Designing a Minibinder for an ArnR1-like Winged Helix-Turn-Helix Domain

An arginine near the N-terminus marked the site on this target, an ArnR1-like winged helix-turn-helix domain-containing protein from a Nitrososphaerota archaeon. Beyond it stretched a largely helical surface, met chiefly by helices 1 and 4 of an 88-residue minibinder.

Target sequence: MNESTNRGDAIIKILQAANVIGGLTLAKIGEKVHLITASQQLKEYLSSLEKNGLIAFQKGEQVYRTTYKGMHFLQTYNHTIELIAMVEKEHGSYCDAS

Starting binder: DEEREERRAELEEEIFFRLIELASDMKDFLDEEEREVLSDAKEIKEEGSEESFRRFLLGGSSSKAEKAVRKILRALLKLFRAFFREER

Structure prediction before any mutation:
Amino acid sequence: MNESTNRGDAIIKILQAANVIGGLTLAKIGEKVHLITASQQLKEYLSSLEKNGLIAFQKGEQVYRTTYKGMHFLQTYNHTIELIAMVEKEHGSYCDAS
Amino acid sequence: DEEREERRAELEEEIFFRLIELASDMKDFLDEEEREVLSDAKEIKEEGSEESFRRFLLGGSSSKAEKAVRKILRALLKLFRAFFREER
């Protein structure tokens, strides 16, 4: 059975939450990111984000902190949203076929 | 007019490159179909210069190439909306 949770929205919220000085524990990320209610699913997201270099785990403090690559990812995401909005505002919506 | 269409092509080119960047950074979250879209988009990016890509969007010398580029751009946008829960 597929989770109906938006994968991208969850990833964005995790990276935003962990983009703090000192990082956040798994429990604190779970409190801030209600889109992922299962502890195991959150751990899987964090593992994949770490594998892709977007977040780093600091073993001594048991916290996750968004990396420079993760911050760039957030900036690129926001920029892409702006670009799509500019095209749709001036040239018509991409999704008007429905 | 021509300036308006060139501006659109410029924006769509940047959208195309940004979407490839985002999807590449998150490829472990993509399913097999989504990874194929990313792979196809990367092939077009590597094959064409920025000038060639923009020319395809403006309907340059080949309607087959234009259709291929527009198809991939739509697939990337669909992936982006489904993945990031962008409103339809």
């Amino acid at each position: 059975m597929n989770e109906s949770t938006n994968r991208g929205d969850a990833i964005i919220k995790i990276l935003q939450a962990a983009n703090v000085i000192g990082g956040l524990t798994l429990a604190k990320i779970g409190e801030k990111v209600h889109l992922i209610t299962a502890s195991q699913q959150l751990k899987e997201y964090l593992s994949s984000l770490e594998k892709n270099g977007l977040i780093a785990f600091q073993k001594g403090e048991q916290v996750y902190r968004t990396t420079y690559k993760g911050m760039h990812f957030l900036q690129t995401y926001n920029h892409t949203i702006e670009l799509i909005a500019m095209v749709e505002k001036e040239h018509g919506s991409y999704c008007d076929a429905s | 007019d021509e300036e308006r269409e060139e501006r659109r092509a410029e924006l769509e080119e940047e959208i195309f490159f940004r979407l490839i960047e985002l999807a590449s950074d998150m490829k472990d979250f993509l399913d097999e179909e989504e990874r194929e879209v990313l792979s196809d988009a990367k092939e077009i990016k590597e094959e064409g210069s920025e000038e060639s890509f923009r020319r395809f969007l403006l309907g340059g010398s080949s309607s087959k190439a234009e259709k291929a580029v527009r198809k991939i751009l739509r697939a990337l946008l669909k992936l982006f909306r489904a993945f990031f829960r962008e409103e339809r």

All structures were computer models, and effects on binding were predicted from their interfaces, not measured. Each candidate carried mutations in the binder and was compared with the incumbent, the best design up to that point.

1. Given R81K and F83E, the binder was predicted to bind about as before. Position 81 gave up a salt bridge to target Glu88. Binder Phe83 had rested against target Arg7, Gly8 and Ile11, whereas glutamate hydrogen-bonded to target Ser4. New contacts elsewhere may have offset the losses.

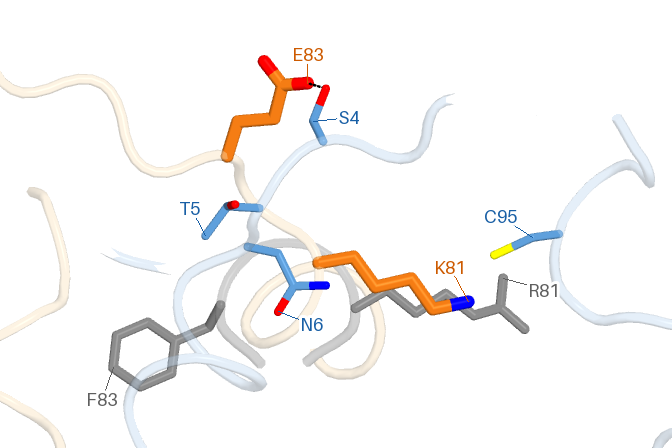
F83E and R81K near target Ser4, Asn6 and Cys95, with old side chains gray, new ones orange and target residues blue. Each close-up shows one of several predicted models, with close polar atoms joined by dashes; the description keeps to bonds found in a majority of the models.

2. The mutations S24E, M26V and A82N seemed favorable to modelled binding, and this candidate became the incumbent. Binder Met26 had only grazed the target, but the compact valine settled against target Ile11 and Phe73. Positions 24 and 82 remained peripheral, making this nonpolar fit the likeliest, though unproven, cause.

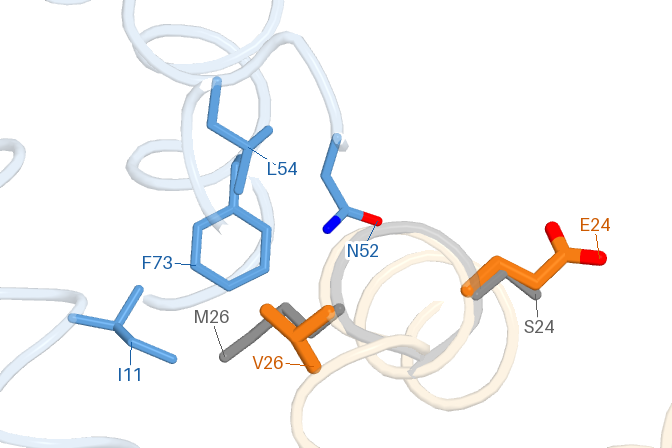
M26V and S24E beside target Ile11, Asn52, Leu54 and Phe73.

3. Following L19E, D28S and F83I, predicted binding was sharply reduced, and no reliable complex emerged. Binder Leu19 had covered target Thr80, Asp28 had bonded to target Lys51 and Asn52, and Phe83 had lain over target Gly8. Burying a charge at position 19 could have been costly, but the effects were inseparable.

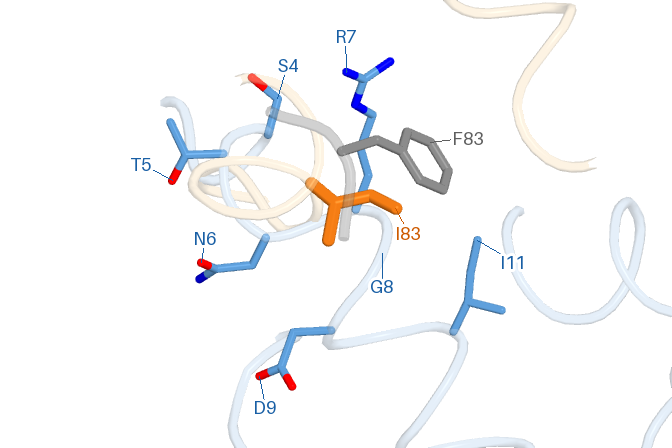
F83I laid onto the earlier pose, near target Arg7, Gly8 and Ile11.

4. With L19F and L22M, the binder was expected to bind less well. Phenylalanine reached target Ile84 as well as Thr80, and methionine kept leucine's partners. However, binder Glu14 lost its hydrogen bond to target His79, suggesting that the new shapes disturbed the seating of helix 1.

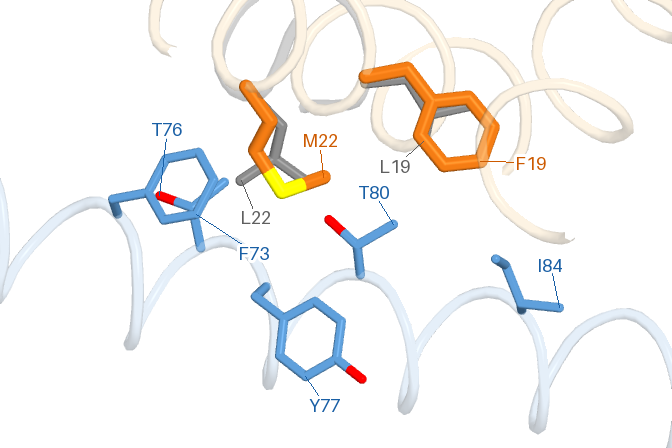
L22M and L19F against target Phe73, Tyr77, Thr80 and Ile84.

5. R8M, F83Y and F84Y together appeared unfavorable to predicted binding. Methionine still met target His91, but the binder shifted and both tyrosines left the patch around target Gly8, landing near target Ile81 and Ile84. The added hydroxyls may have suited the original patch poorly.

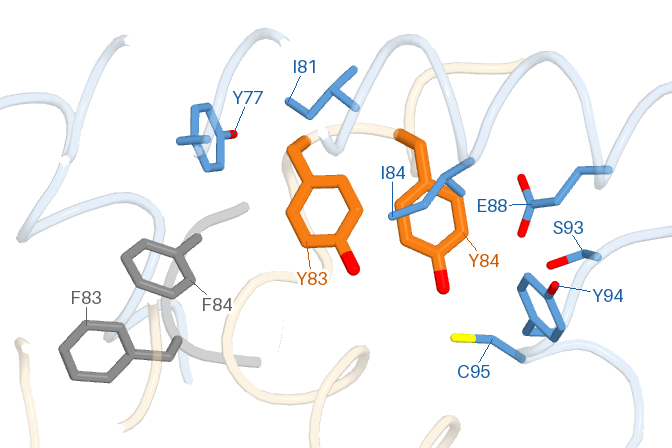
F84Y and F83Y near target Tyr77, Ile81, Ile84 and Glu88.

6. After E2A and R8V, computed binding was essentially unaltered. Position 2 had no lasting contact in either form, and valine leaned on target His91 as arginine had. That contact apparently needed no positive charge.

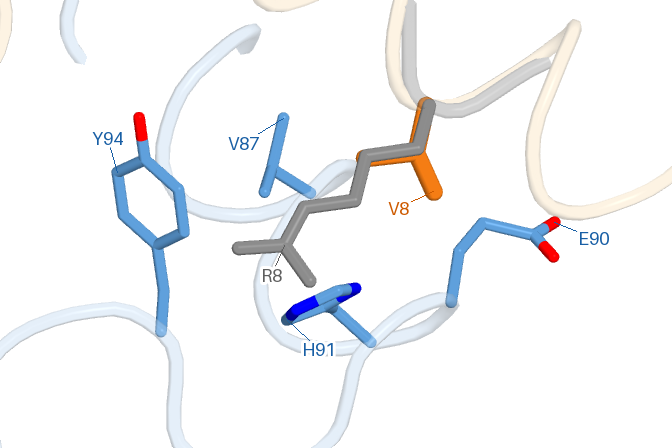
R8V near target Val87, Glu90 and His91.

7. Given L11I, K27M and F80D, the binder was predicted to bind worse. Isoleucine stayed beside target Val87, and position 27 remained marginal. Binder Phe80 had nestled among target Tyr77, Thr80, Ile81 and Ile84; aspartate engaged none of them, and the pose moved. A small charged group was probably a poor substitute on this largely nonpolar surface.

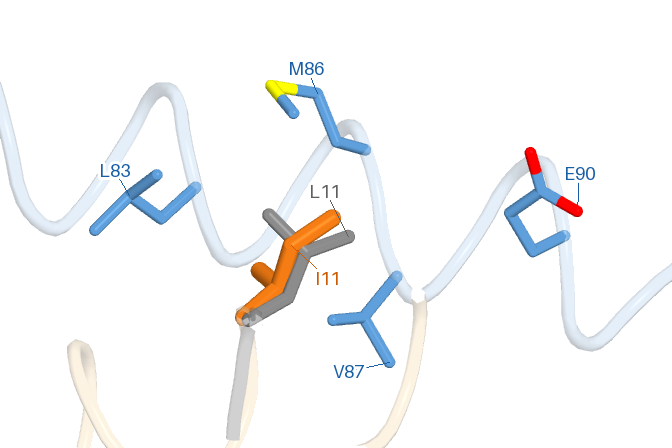
L11I near target Leu83, Met86 and Val87.

8. E12L, K64E and E86V seemed inconsequential for modelled binding. Leucine gained contact with target Val87 and Tyr94, valine reached target Ile81, and position 64 stayed clear of the target. The contacts did not explain why this extra packing brought no benefit.

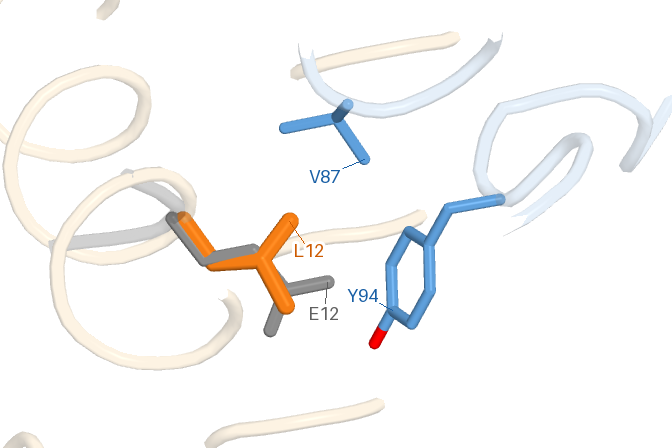
E12L beside target Val87 and Tyr94.

9. Following R4N, F83Q and E86Y, predicted binding was reduced. All three new side chains merely brushed the target. Glutamine abandoned the ring's place by target Gly8, and the binder shifted, drawing its Leu22 and Phe80 off target Thr80. Since glutamate at position 83 had been tolerated, losing the ring was an incomplete explanation.

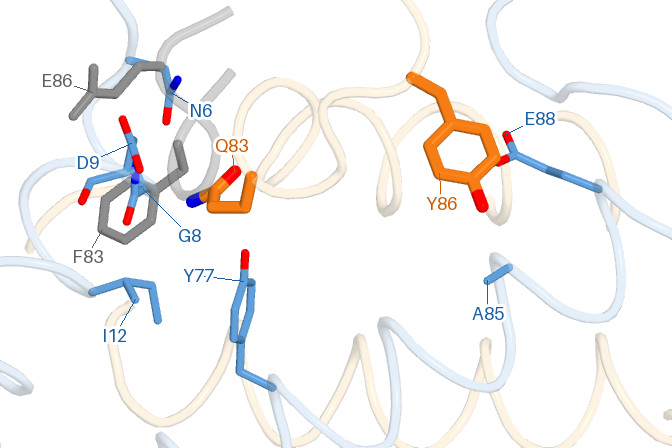
F83Q and E86Y near target Asn6, Gly8 and Glu88.

10. With L11K, R18N and F53I, the binder was expected to bind better, and the candidate replaced the incumbent. Binder Asn18 kept arginine's contact with target Thr76 and added a hydrogen bond to target Thr80, although Leu22 and Phe80 withdrew from that residue. Lysine lay across target Leu83, Met86 and Val87, presumably using its hydrocarbon stem, while position 53 stayed outside the interface. The short amide plausibly suited the threonines, but was never tested alone.

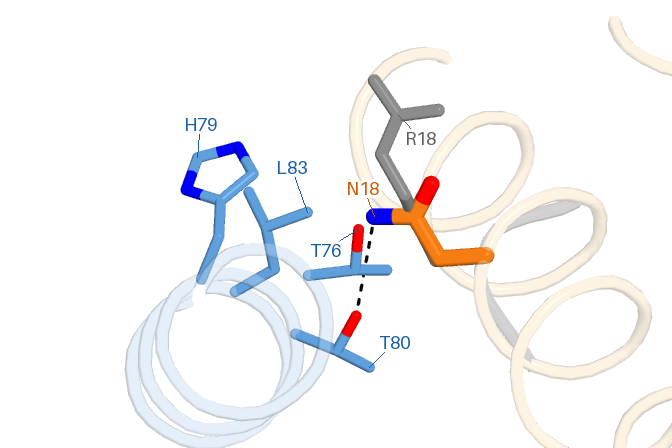
R18N among target Thr76, His79, Thr80 and Leu83.

11. R8A, D25L and F84Y appeared unfavorable to computed binding. Alanine lost contact with target His91, and leucine could not preserve binder Asp25's salt bridge to target Lys69. Tyrosine retained phenylalanine's partners this time. Either loss, or the added hydroxyl, may have outweighed a new salt bridge between binder Lys11 and target Glu90.

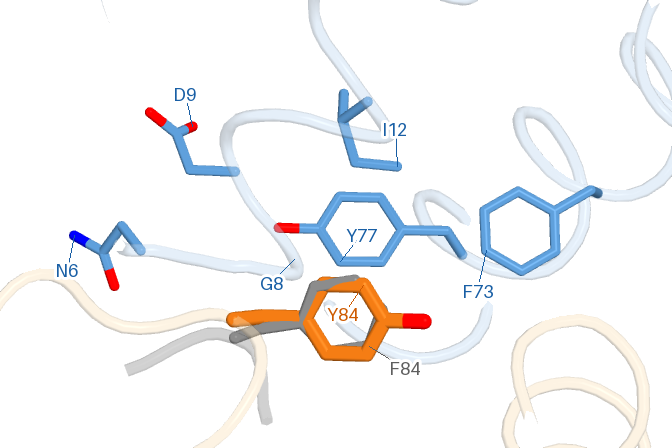
F84Y near target Gly8, Ile12, Phe73 and Tyr77.

12. After K11M, E24D and R74F, predicted binding was little changed. Methionine still covered target Met86 and Val87, position 24 only skimmed target Asn52, and phenylalanine met target Tyr94. A long side chain at position 11 seemed to serve with or without charge.

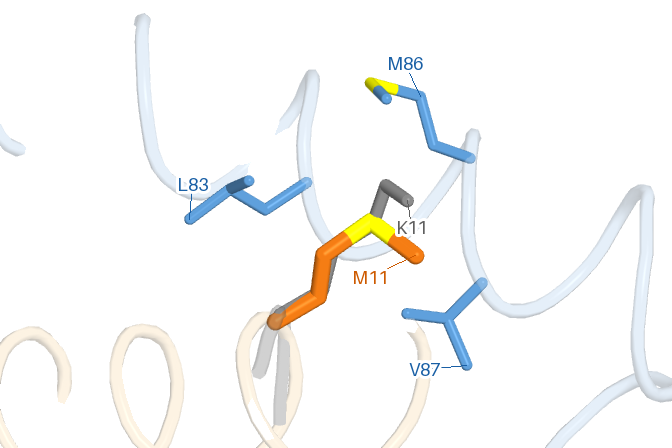
K11M beside target Leu83, Met86 and Val87.

13. Given E12G and N18F, the binder was predicted to bind much worse. Glycine kept a backbone hydrogen bond to target Tyr94 but lost glutamate's packing there. Phenylalanine forfeited the hydrogen bond to target Thr80 and spread onto target His79 and Leu83, both of which binder Glu14 released. Crowding by the ring and helix loosening by glycine were both plausible.

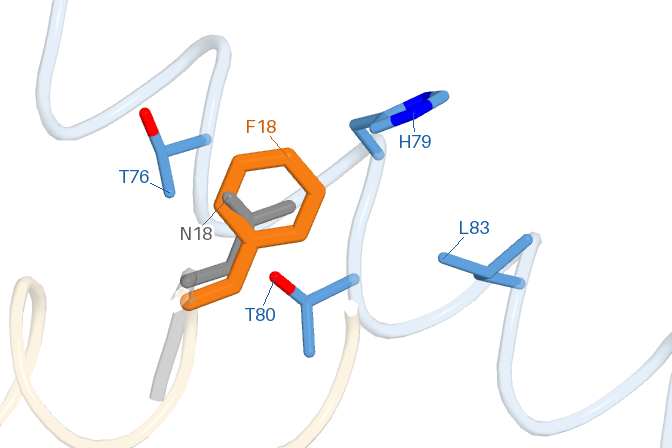
N18F against target Thr76, His79, Thr80 and Leu83.

14. K27V and L30P seemed strongly unfavorable to modelled binding. The original residues had scarcely met the target, and their replacements made no lasting contact. Yet hydrogen bonds vanished between binder Asp28 and target Asn52, and between the binder's Phe29 backbone and target Arg7. Proline may have distorted the turn leaving helix 1.

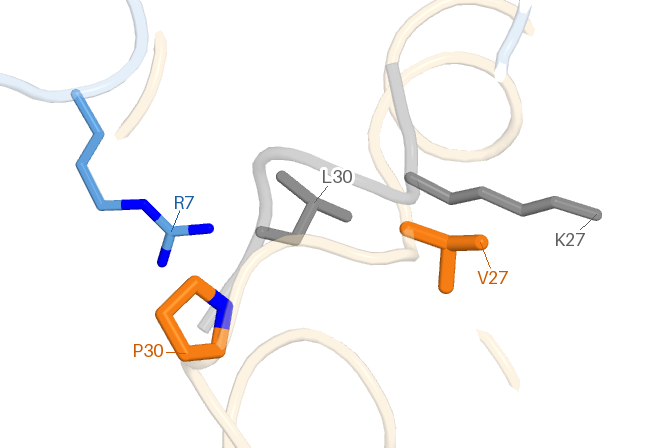
L30P and K27V near target Arg7.

15. Following R81F and E86I, predicted binding was enhanced, giving a new incumbent. Phenylalanine rested on target Ile84, where arginine had only brushed target Tyr94 and Cys95. Isoleucine removed a negative charge near target Asp9 and met target Ile81. Valine at position 86 had made that contact without overall gain, so the phenylalanine or the pairing may have mattered.

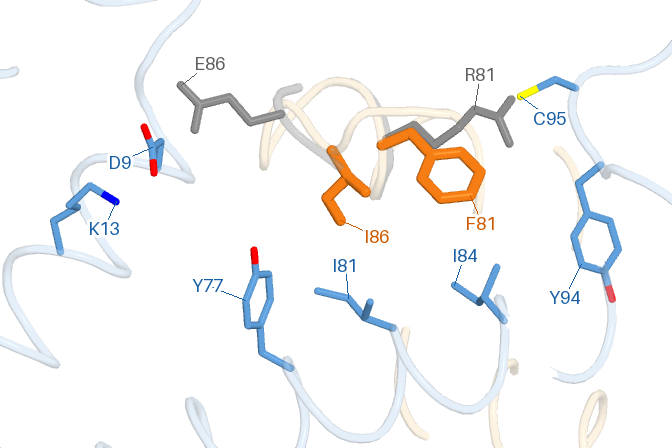
R81F and E86I near target Asp9, Ile81 and Ile84.

16. With E24P, E34K and L77I, the binder was expected to bind far worse, and no dependable pose was found. Proline risked breaking helix 1, lysine reversed the charge that had paired with target Arg7, and isoleucine reshaped a contact with target Ile84 and Tyr94. Any of these could have contributed.

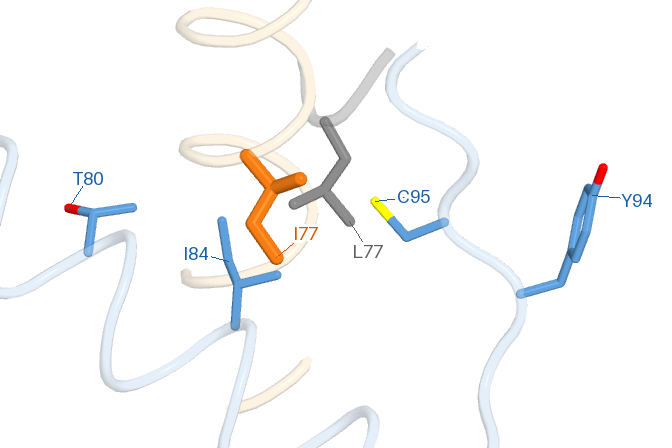
L77I near target Thr80, Ile84 and Tyr94.

17. I15F and L22F appeared highly unfavorable to computed binding. Binder Phe15 kept isoleucine's partners, target Leu83 and Ile84, but Phe22 held only target Phe73, losing Thr76 and Tyr77. Contacts elsewhere also lapsed, suggesting that the rings were too bulky for the closely fitted helices.

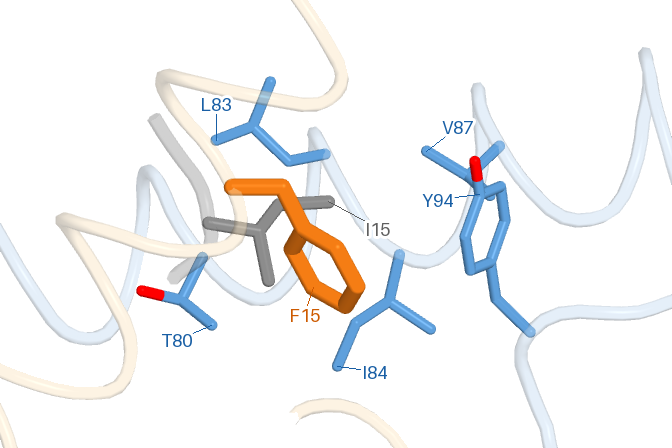
I15F near target Leu83, Ile84 and Val87.

18. After D28E, F29Q and D31N, predicted binding was greatly reduced. The longer glutamate lost the salt bridge to target Lys51. Glutamine hydrogen-bonded to target Asn52 but surrendered phenylalanine's contacts with target Tyr45 and Leu49, while position 31 stayed marginal. The binder shifted, probably because this end of helix 1 had lost its anchorage.

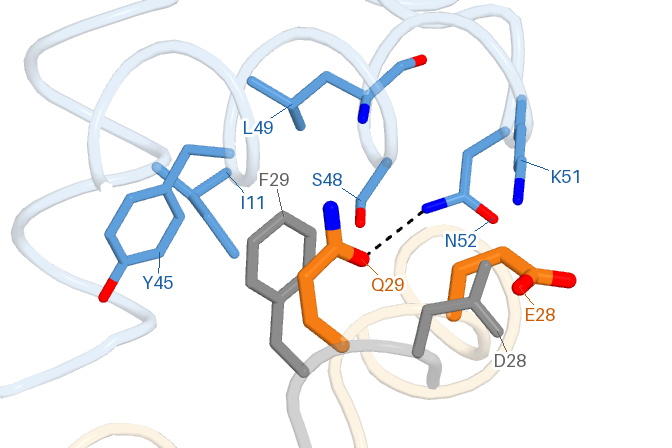
F29Q and D28E near target Tyr45, Leu49, Lys51 and Asn52.

19. Given E21H and F83Y, the binder was predicted to bind much worse. Histidine lost glutamate's hydrogen bond to target His72, while tyrosine kept phenylalanine's contacts around target Gly8. The missing bond was a possible cause, but the contacts hardly explained so large a drop.

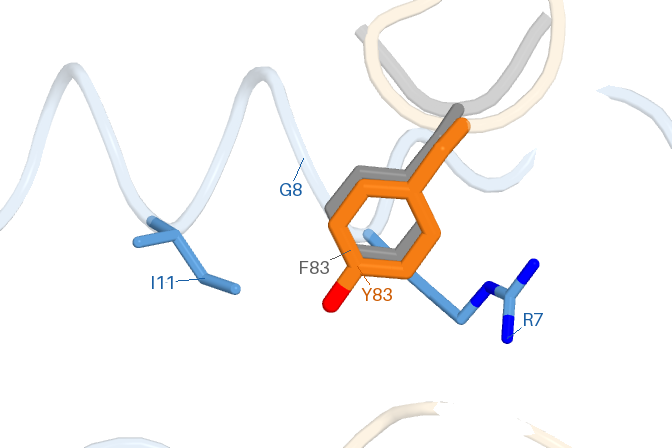
F83Y beside target Arg7, Gly8 and Ile11.

The best design was candidate 15, predicted to bind far better than the start. It combined S24E, M26V, A82N, L11K, R18N, F53I, R81F and E86I.

Final binder: DEEREERRAEKEEEIFFNLIELAEDVKDFLDEEEREVLSDAKEIKEEGSEESIRRFLLGGSSSKAEKAVRKILRALLKLFFNFFRIER

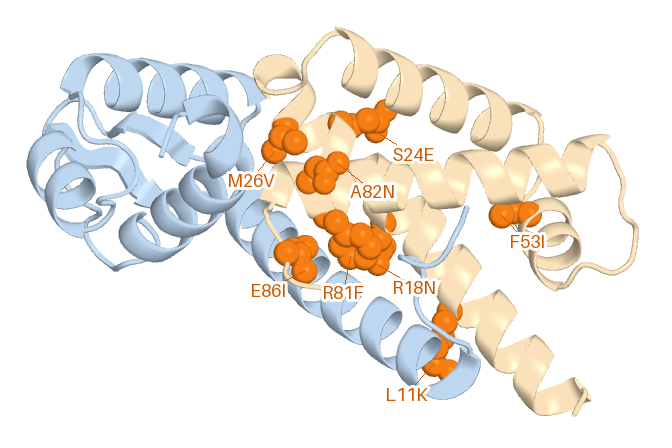
The final complex, with the target pale blue, the binder pale orange and the mutated side chains as orange spheres.

The predictions favored a closely fitted, nonpolar core. On binder helix 1, this meant aliphatic Ile15, Leu19, Leu22 and Val26 along the target face from Phe73 to Ile84, a long side chain at position 11, and Phe29 against target Tyr45 and Leu49. At the binder's C-terminal end, they favored Phe80, Phe81 and Ile86 around target Ile81 and Ile84, with Phe83 and Phe84 over target Gly8, although position 83 once tolerated glutamate.

The favored polar pairings joined binder Asn18 to target Thr80, Glu14 to His79, Glu21 to His72, Asp25 to Lys69, Asp28 to Lys51 and Glu34 to Arg7. Since mutations came in groups, these individual preferences remained inferences. The models argued against added bulk in the middle of helix 1, proline or glycine in or just after it, tyrosine at positions 83 and 84, and polar replacements for Leu19, Phe29 or Phe80.